Substitutions in a nanobody designed against HslJ

The target is heat-shock protein HslJ from Aeromonadales.

Target sequence: MKIAILSASALLLTACSSGPSTVDSNLMHHHWNLSAIDGEAIDTNIKSDLEIAEHLTINGLAGCNRFFGSATIENNRLLADPLANTKMLCAPEEQAIEQAVLTTLGTGAKINNKGEQLELIGEQHTLTYTLADWM

Starting nanobody, numbered sequentially along the chain: EVQLVESGGGLVQPGGSLTLSCAASGFNLSGDFMAWYRQAPGKKRELVAGIEDGGTTAYMDSVKGRFTISRDNAKNSVYLQMNSLRAEDTAVYYCATIPGAHPSRGHVWGQGTLVTVSS

All structures and binding effects described here come from computation, not measurement.

(1) The starting nanobody, as the current lead, receives Glu52Tyr and Thr56Ser in CDR2 and His107Ser in CDR3. Glu52 hydrogen-bonds to target Thr86, which Thr56 also contacts, while His107 hydrogen-bonds to target Glu51 and rests on Ala53. The predicted binding verdict is strongly unfavorable. No reliable binding geometry emerges; lost hydrogen bonds may contribute, but the three effects cannot be separated.

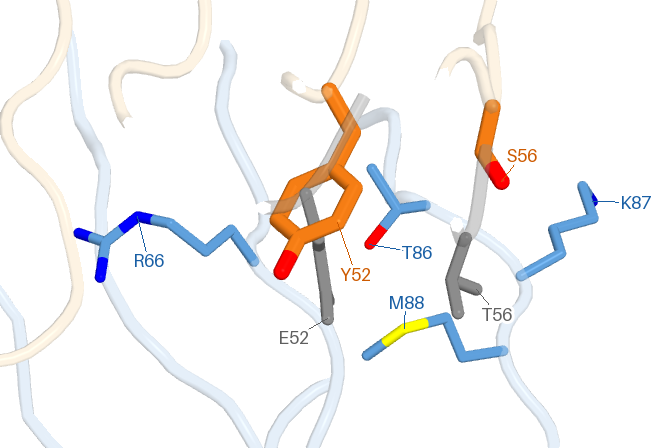
Glu52Tyr and Thr56Ser near target Arg66, Thr86 and Met88, with old side chains gray, new ones orange and target residues blue. These views use one predicted model apiece and draw its polar contacts as dashes; the description keeps to bonds found in a majority of the models.

(2) Pro99Leu replaces a CDR3 proline lying against target Trp134. Relative to the current lead, computed binding is worse. The mutant cannot be placed with confidence, so contacts offer no explanation.

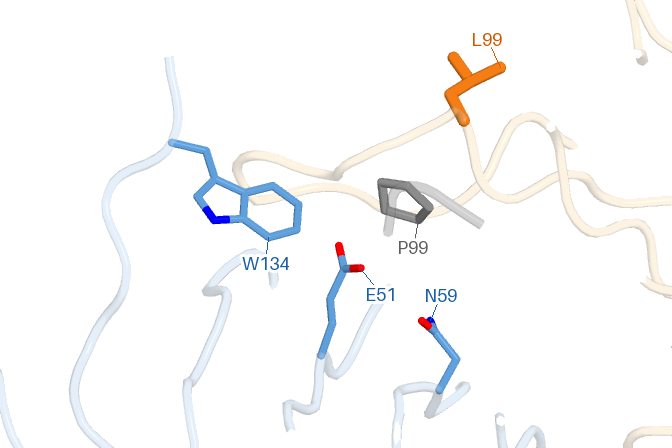
Pro99Leu with target Glu51, Asn59 and Trp134.

(3) Pro99Gln and Pro103Arg replace two prolines contacting target Trp134, and Thr57Tyr alters a CDR2 residue grazing target Thr86. With these in place, HslJ is predicted to be engaged less well than by the current lead. The bound arrangement is uncertain, leaving the cause open.

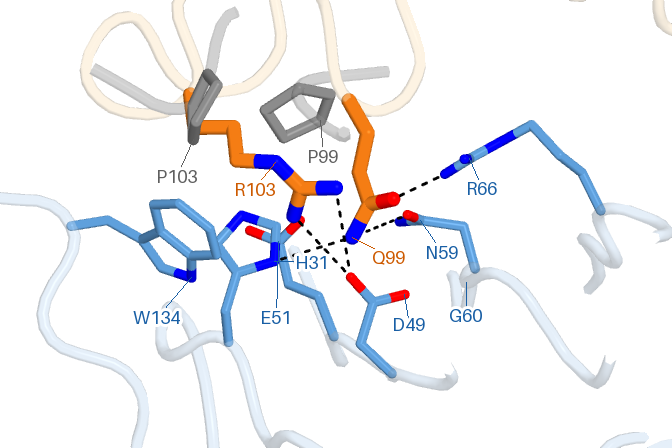
Pro99Gln and Pro103Arg near target His31, Glu51, Arg66 and Trp134.

(4) Ile98Leu, Pro103Leu and Ser104Lys all fall in CDR3. Ile98 sits against target Asn59 and Phe68, while Pro103 and, faintly, Ser104 touch target Trp134. This mutant's modelled binding parallels that of the current lead, which is retained. Leu98 keeps the same partners, Leu103 has no lasting contact, and Lys104 lies against Trp134. Binder Phe33 and Ala35 also reach target Phe68, and binder Ala101 meets target His31, without evident net benefit.

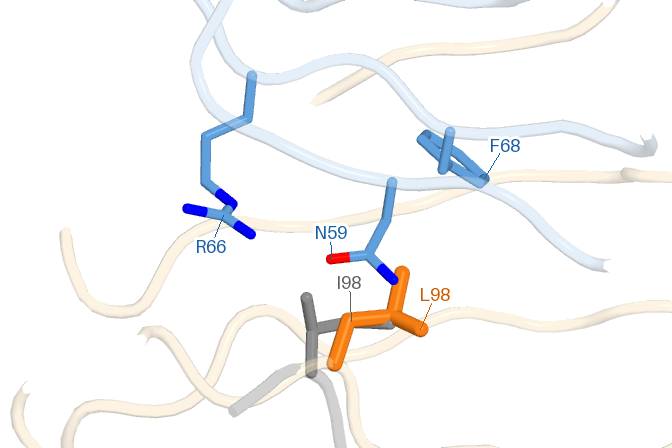
Ile98Leu beside target Asn59, Arg66 and Phe68.

(5) Pro99Arg and Pro103Tyr replace the prolines on target Trp134, and His107Tyr replaces the hydrogen-bond partner of target Glu51. For this combination, the computed verdict is unfavorable. No dependable complex is obtained; the three larger side chains may be hard to accommodate together.

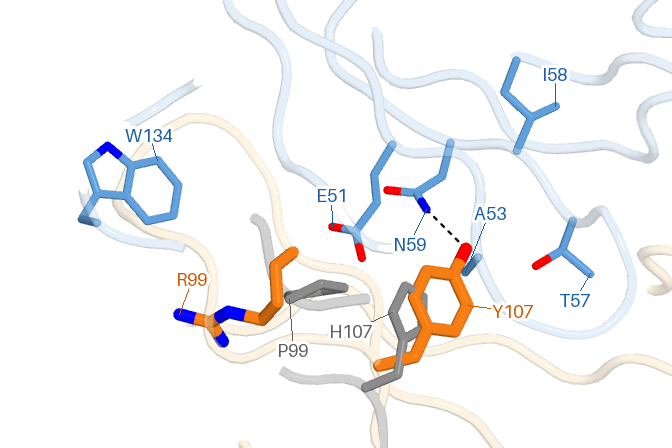
His107Tyr and Pro99Arg with target Glu51, Ala53, Thr57 and Trp134.

(6) Pro99Leu, Pro103Gly and His107Met change the same positions, which face target Trp134, Glu51 and Ala53. Predicted binding is equivalent to the current lead's, and the substitutions are not kept. Leu99 and Gly103 largely release Trp134, Met107 contacts Ala53 and hydrogen-bonds to Glu51 through its backbone, and binder Phe33 gains target Phe68. Since Pro99Leu alone is detrimental, its companions apparently compensate.

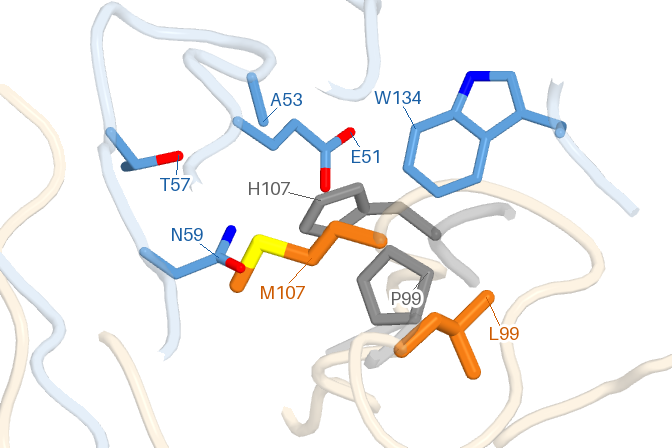
His107Met and Pro99Leu near target Glu51, Ala53 and Trp134.

(7) Phe33Leu removes a CDR1 ring resting on target Arg66. With leucine in place, the target is expected to be engaged about as well as by the current lead, which stays unchanged. Leu33 contacts target Phe68 instead, suggesting an even trade of packing partners.

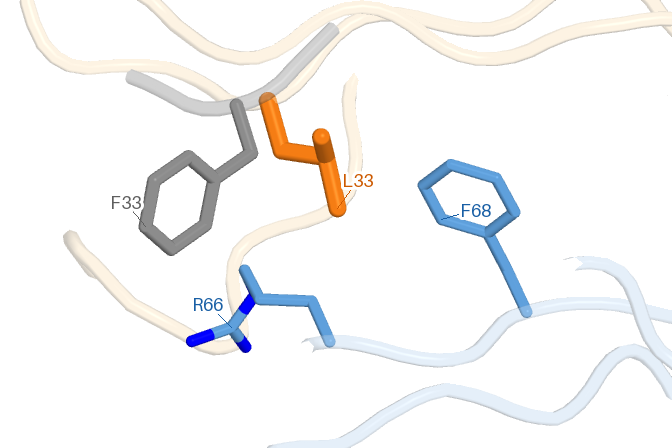
Phe33Leu beside target Arg66 and Phe68.

(8) Asn28Thr, at a CDR1 position without stable target contact, accompanies Gly100Glu and His107Met. Gly100 skims target Arg66 and Trp134, and His107 meets target Glu51 and Ala53. In predicted binding, the mutant greatly underperforms the current lead, and its placement is unresolved. Because mutant 6 tolerates Met107, suspicion falls on the other substitutions; glutamate might restrict a backbone shape that glycine allows.

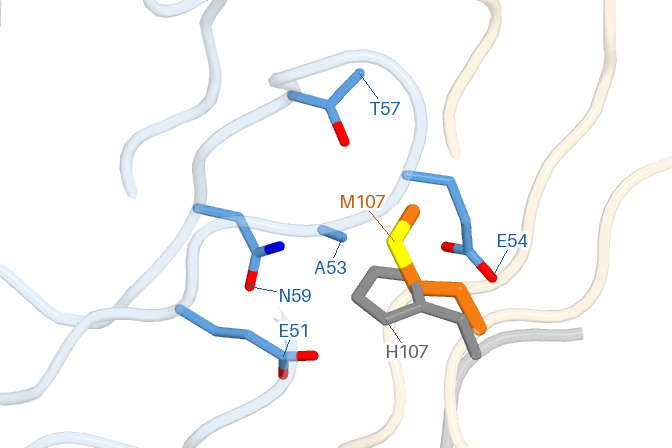
His107Met with target Glu51, Ala53, Glu54 and Thr57.

(9) Glu52Asn, Pro103Tyr and His107Lys replace residues contacting target Thr86, Trp134 and Glu51, respectively. The modelled effect on binding is strongly unfavorable. There is no trustworthy structure to inspect, but the shorter asparagine may fail to reproduce glutamate's fit against Thr86.

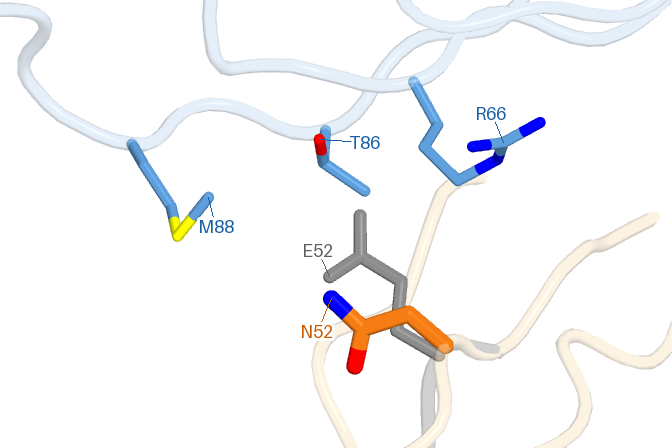
Glu52Asn, superimposed on the earlier design's pose, near target Arg66, Thr86 and Met88.

(10) Phe33Val and Thr56Gln alter residues lying on target Arg66 and Thr86, respectively, and His102Arg alters a CDR3 residue with no persistent contact. Against the current lead, computed binding is far better, and all three are carried forward. Val33 touches both Arg66 and Phe68 of the target, Gln56 spans Thr86 and Met88, and Arg102 only brushes Trp134. Compact valine may fit the strand surface better, and the longer glutamine may cover more of the loop, although no substitution is tested alone.

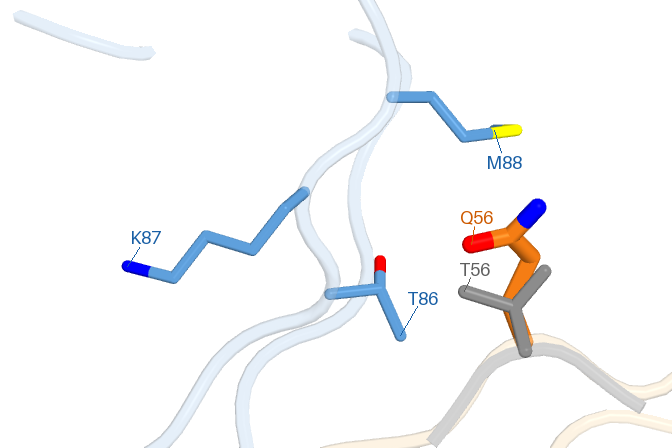
Thr56Gln beside target Thr86, Lys87 and Met88.

(11) Gly50Tyr, Thr57Ser and Gly100Tyr affect binder residues with marginal contacts: Gly50 with target Phe68, Thr57 with target Asn85 and Thr86, and Gly100 now with target His31. With these substitutions, predicted engagement is far weaker than for the current lead. No convincing pose results, plausibly because tyrosine rings crowd spaces that glycine leaves open.

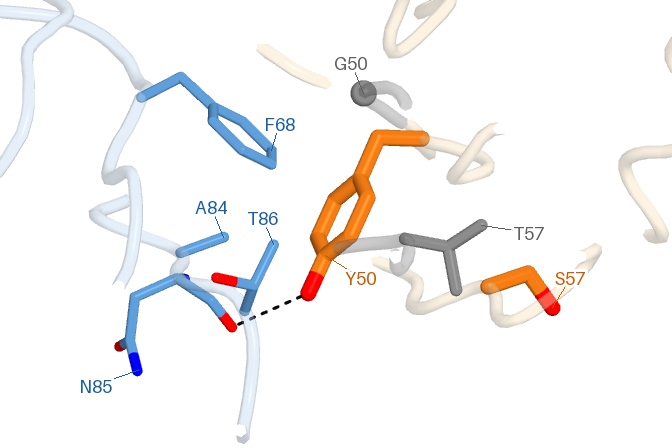
Gly50Tyr and Thr57Ser near target Phe68, Ala84, Asn85 and Thr86.

(12) Ile98Gln puts a polar side chain where isoleucine meets target Asn59 and Phe68. The mutant's modelled binding outperforms the current lead's, and it becomes the lead. Gln98 retains only Phe68, which binder Ala35 now also touches. Framework Lys44 gains hydrogen bonds to the target backbone at Ser70 and Asp81, while binder Met60 loses target Ala84. The flexible glutamine, unbranched near the backbone, may let the whole nanobody settle differently.

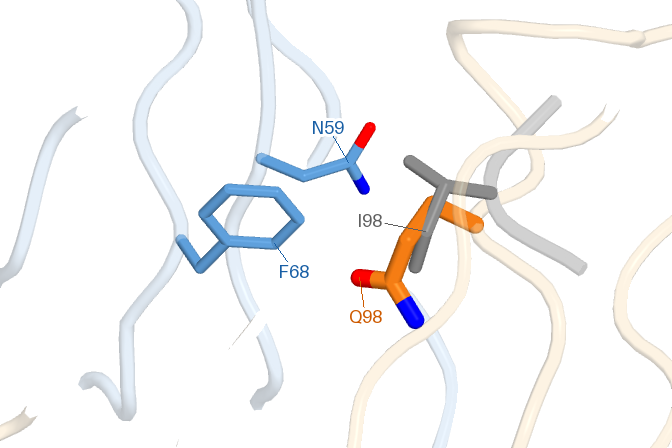
Ile98Gln with target Asn59 and Phe68.

(13) Gly31Asp, at a CDR1 position lacking steady contact, joins Glu52Leu and Pro103Tyr. Glu52 lies against target Arg66 and hydrogen-bonds to Thr86, and Pro103 contacts target Trp134. The predicted verdict is heavily unfavorable, with no well-defined complex. Removing a carboxylate beside the positively charged Arg66 is one possible cause, consistent with mutants 1 and 9.

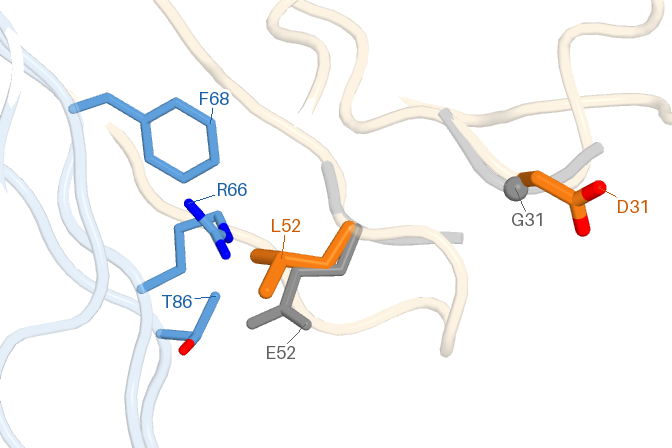
Glu52Leu and Gly31Asp, superimposed on the earlier design's pose, with target Arg66, Phe68 and Thr86.

(14) Ala101Ser adds a hydroxyl to a CDR3 residue in slight contact with target Asn59 and Arg66. Computed binding is comparable to the current lead's, and alanine stays. Ser101 finds no consistent target partner, which probably explains the indifference.

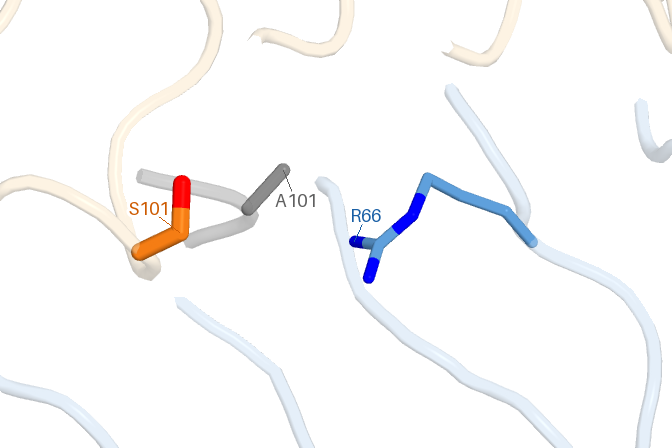
Ala101Ser near target Arg66.

(15) Val33Ala, Gln56Thr and Pro103Gly shrink three residues: Val33 on target Arg66 and Phe68, Gln56 on target Thr86 and Met88, and Pro103 on target Trp134. With them in place, HslJ is predicted to be engaged far less well than by the current lead. These positions lose Arg66, Met88 and Trp134, respectively. Other contacts rearrange, including new hydrogen bonds from binder Glu52 to the target Arg66 backbone and from binder His107 to target Glu51, but these apparently cannot offset the lost packing.

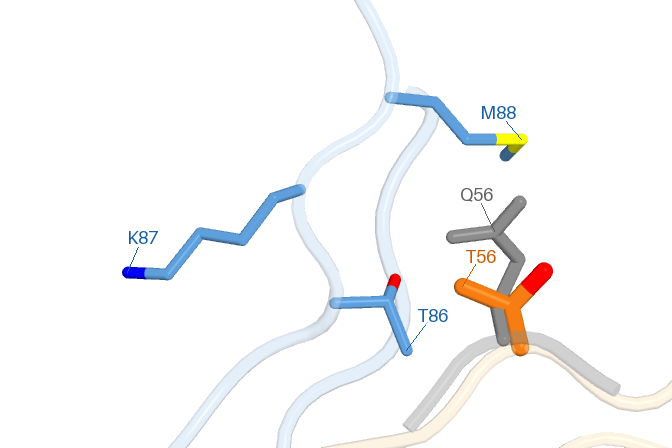
Gln56Thr beside target Thr86, Lys87 and Met88.

(16) His107Met replaces a histidine that now only grazes target Ala53, Glu54 and Thr57. In predicted binding, this mutant outperforms the current lead and succeeds it. Met107 packs against all three residues, although binder Glu52 and Gly100 lose hydrogen bonds to target Thr86 and Asn59, respectively. The pliable, nonpolar methionine probably conforms to this strand surface better than a rigid ring.

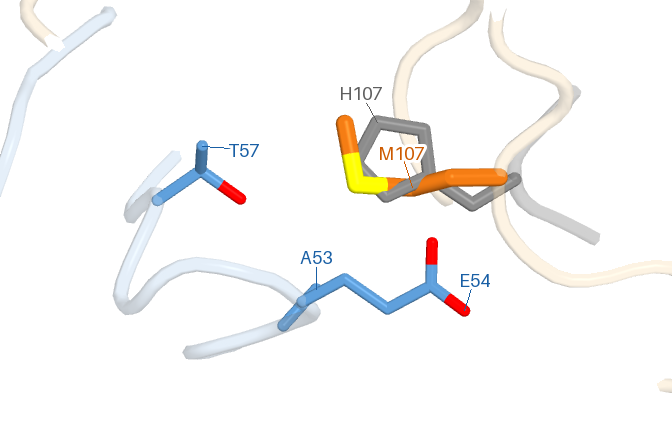
His107Met with target Ala53, Glu54 and Thr57.

Mutant 16 is the best design overall and is predicted to bind far better than the starting nanobody, with a confidently modelled interface. It carries Phe33Val, Thr56Gln, Ile98Gln, His102Arg and His107Met.

Final sequence: EVQLVESGGGLVQPGGSLTLSCAASGFNLSGDVMAWYRQAPGKKRELVAGIEDGGQTAYMDSVKGRFTISRDNAKNSVYLQMNSLRAEDTAVYYCATQPGARPSRGMVWGQGTLVTVSS

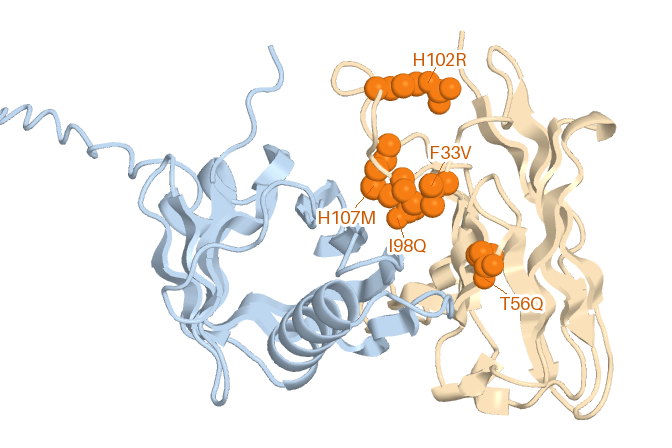
The final complex, with HslJ pale blue, the nanobody pale orange and side chains that differ from the start as orange spheres.

The predictions favor broad packing across the strands of HslJ. Target Phe68 is central, surrounded by binder Val33, Ala35, Leu47, Ala58 and Gln98. The framework, never varied here, supplies much of the remainder: Tyr37 and Trp109 cover target Thr57, Glu46 and Met60 meet target Pro82, and Lys44, Arg45 and Trp109 provide hydrogen bonds.

Single substitutions support flexible side chains at two binder positions: glutamine at 98, beside target Phe68, and methionine at 107, over target Ala53, Glu54 and Thr57. Combined substitutions suggest a compact hydrophobe larger than alanine at 33, a side chain long enough to reach target Met88 at 56, and glutamate at 52 near target Arg66. Packing on target Trp134 appears dispensable, though Pro99 is best retained. The predictions disfavor combinations that replace Glu52, put large side chains at Gly50 or Gly100, or shorten Val33 and Gln56 together.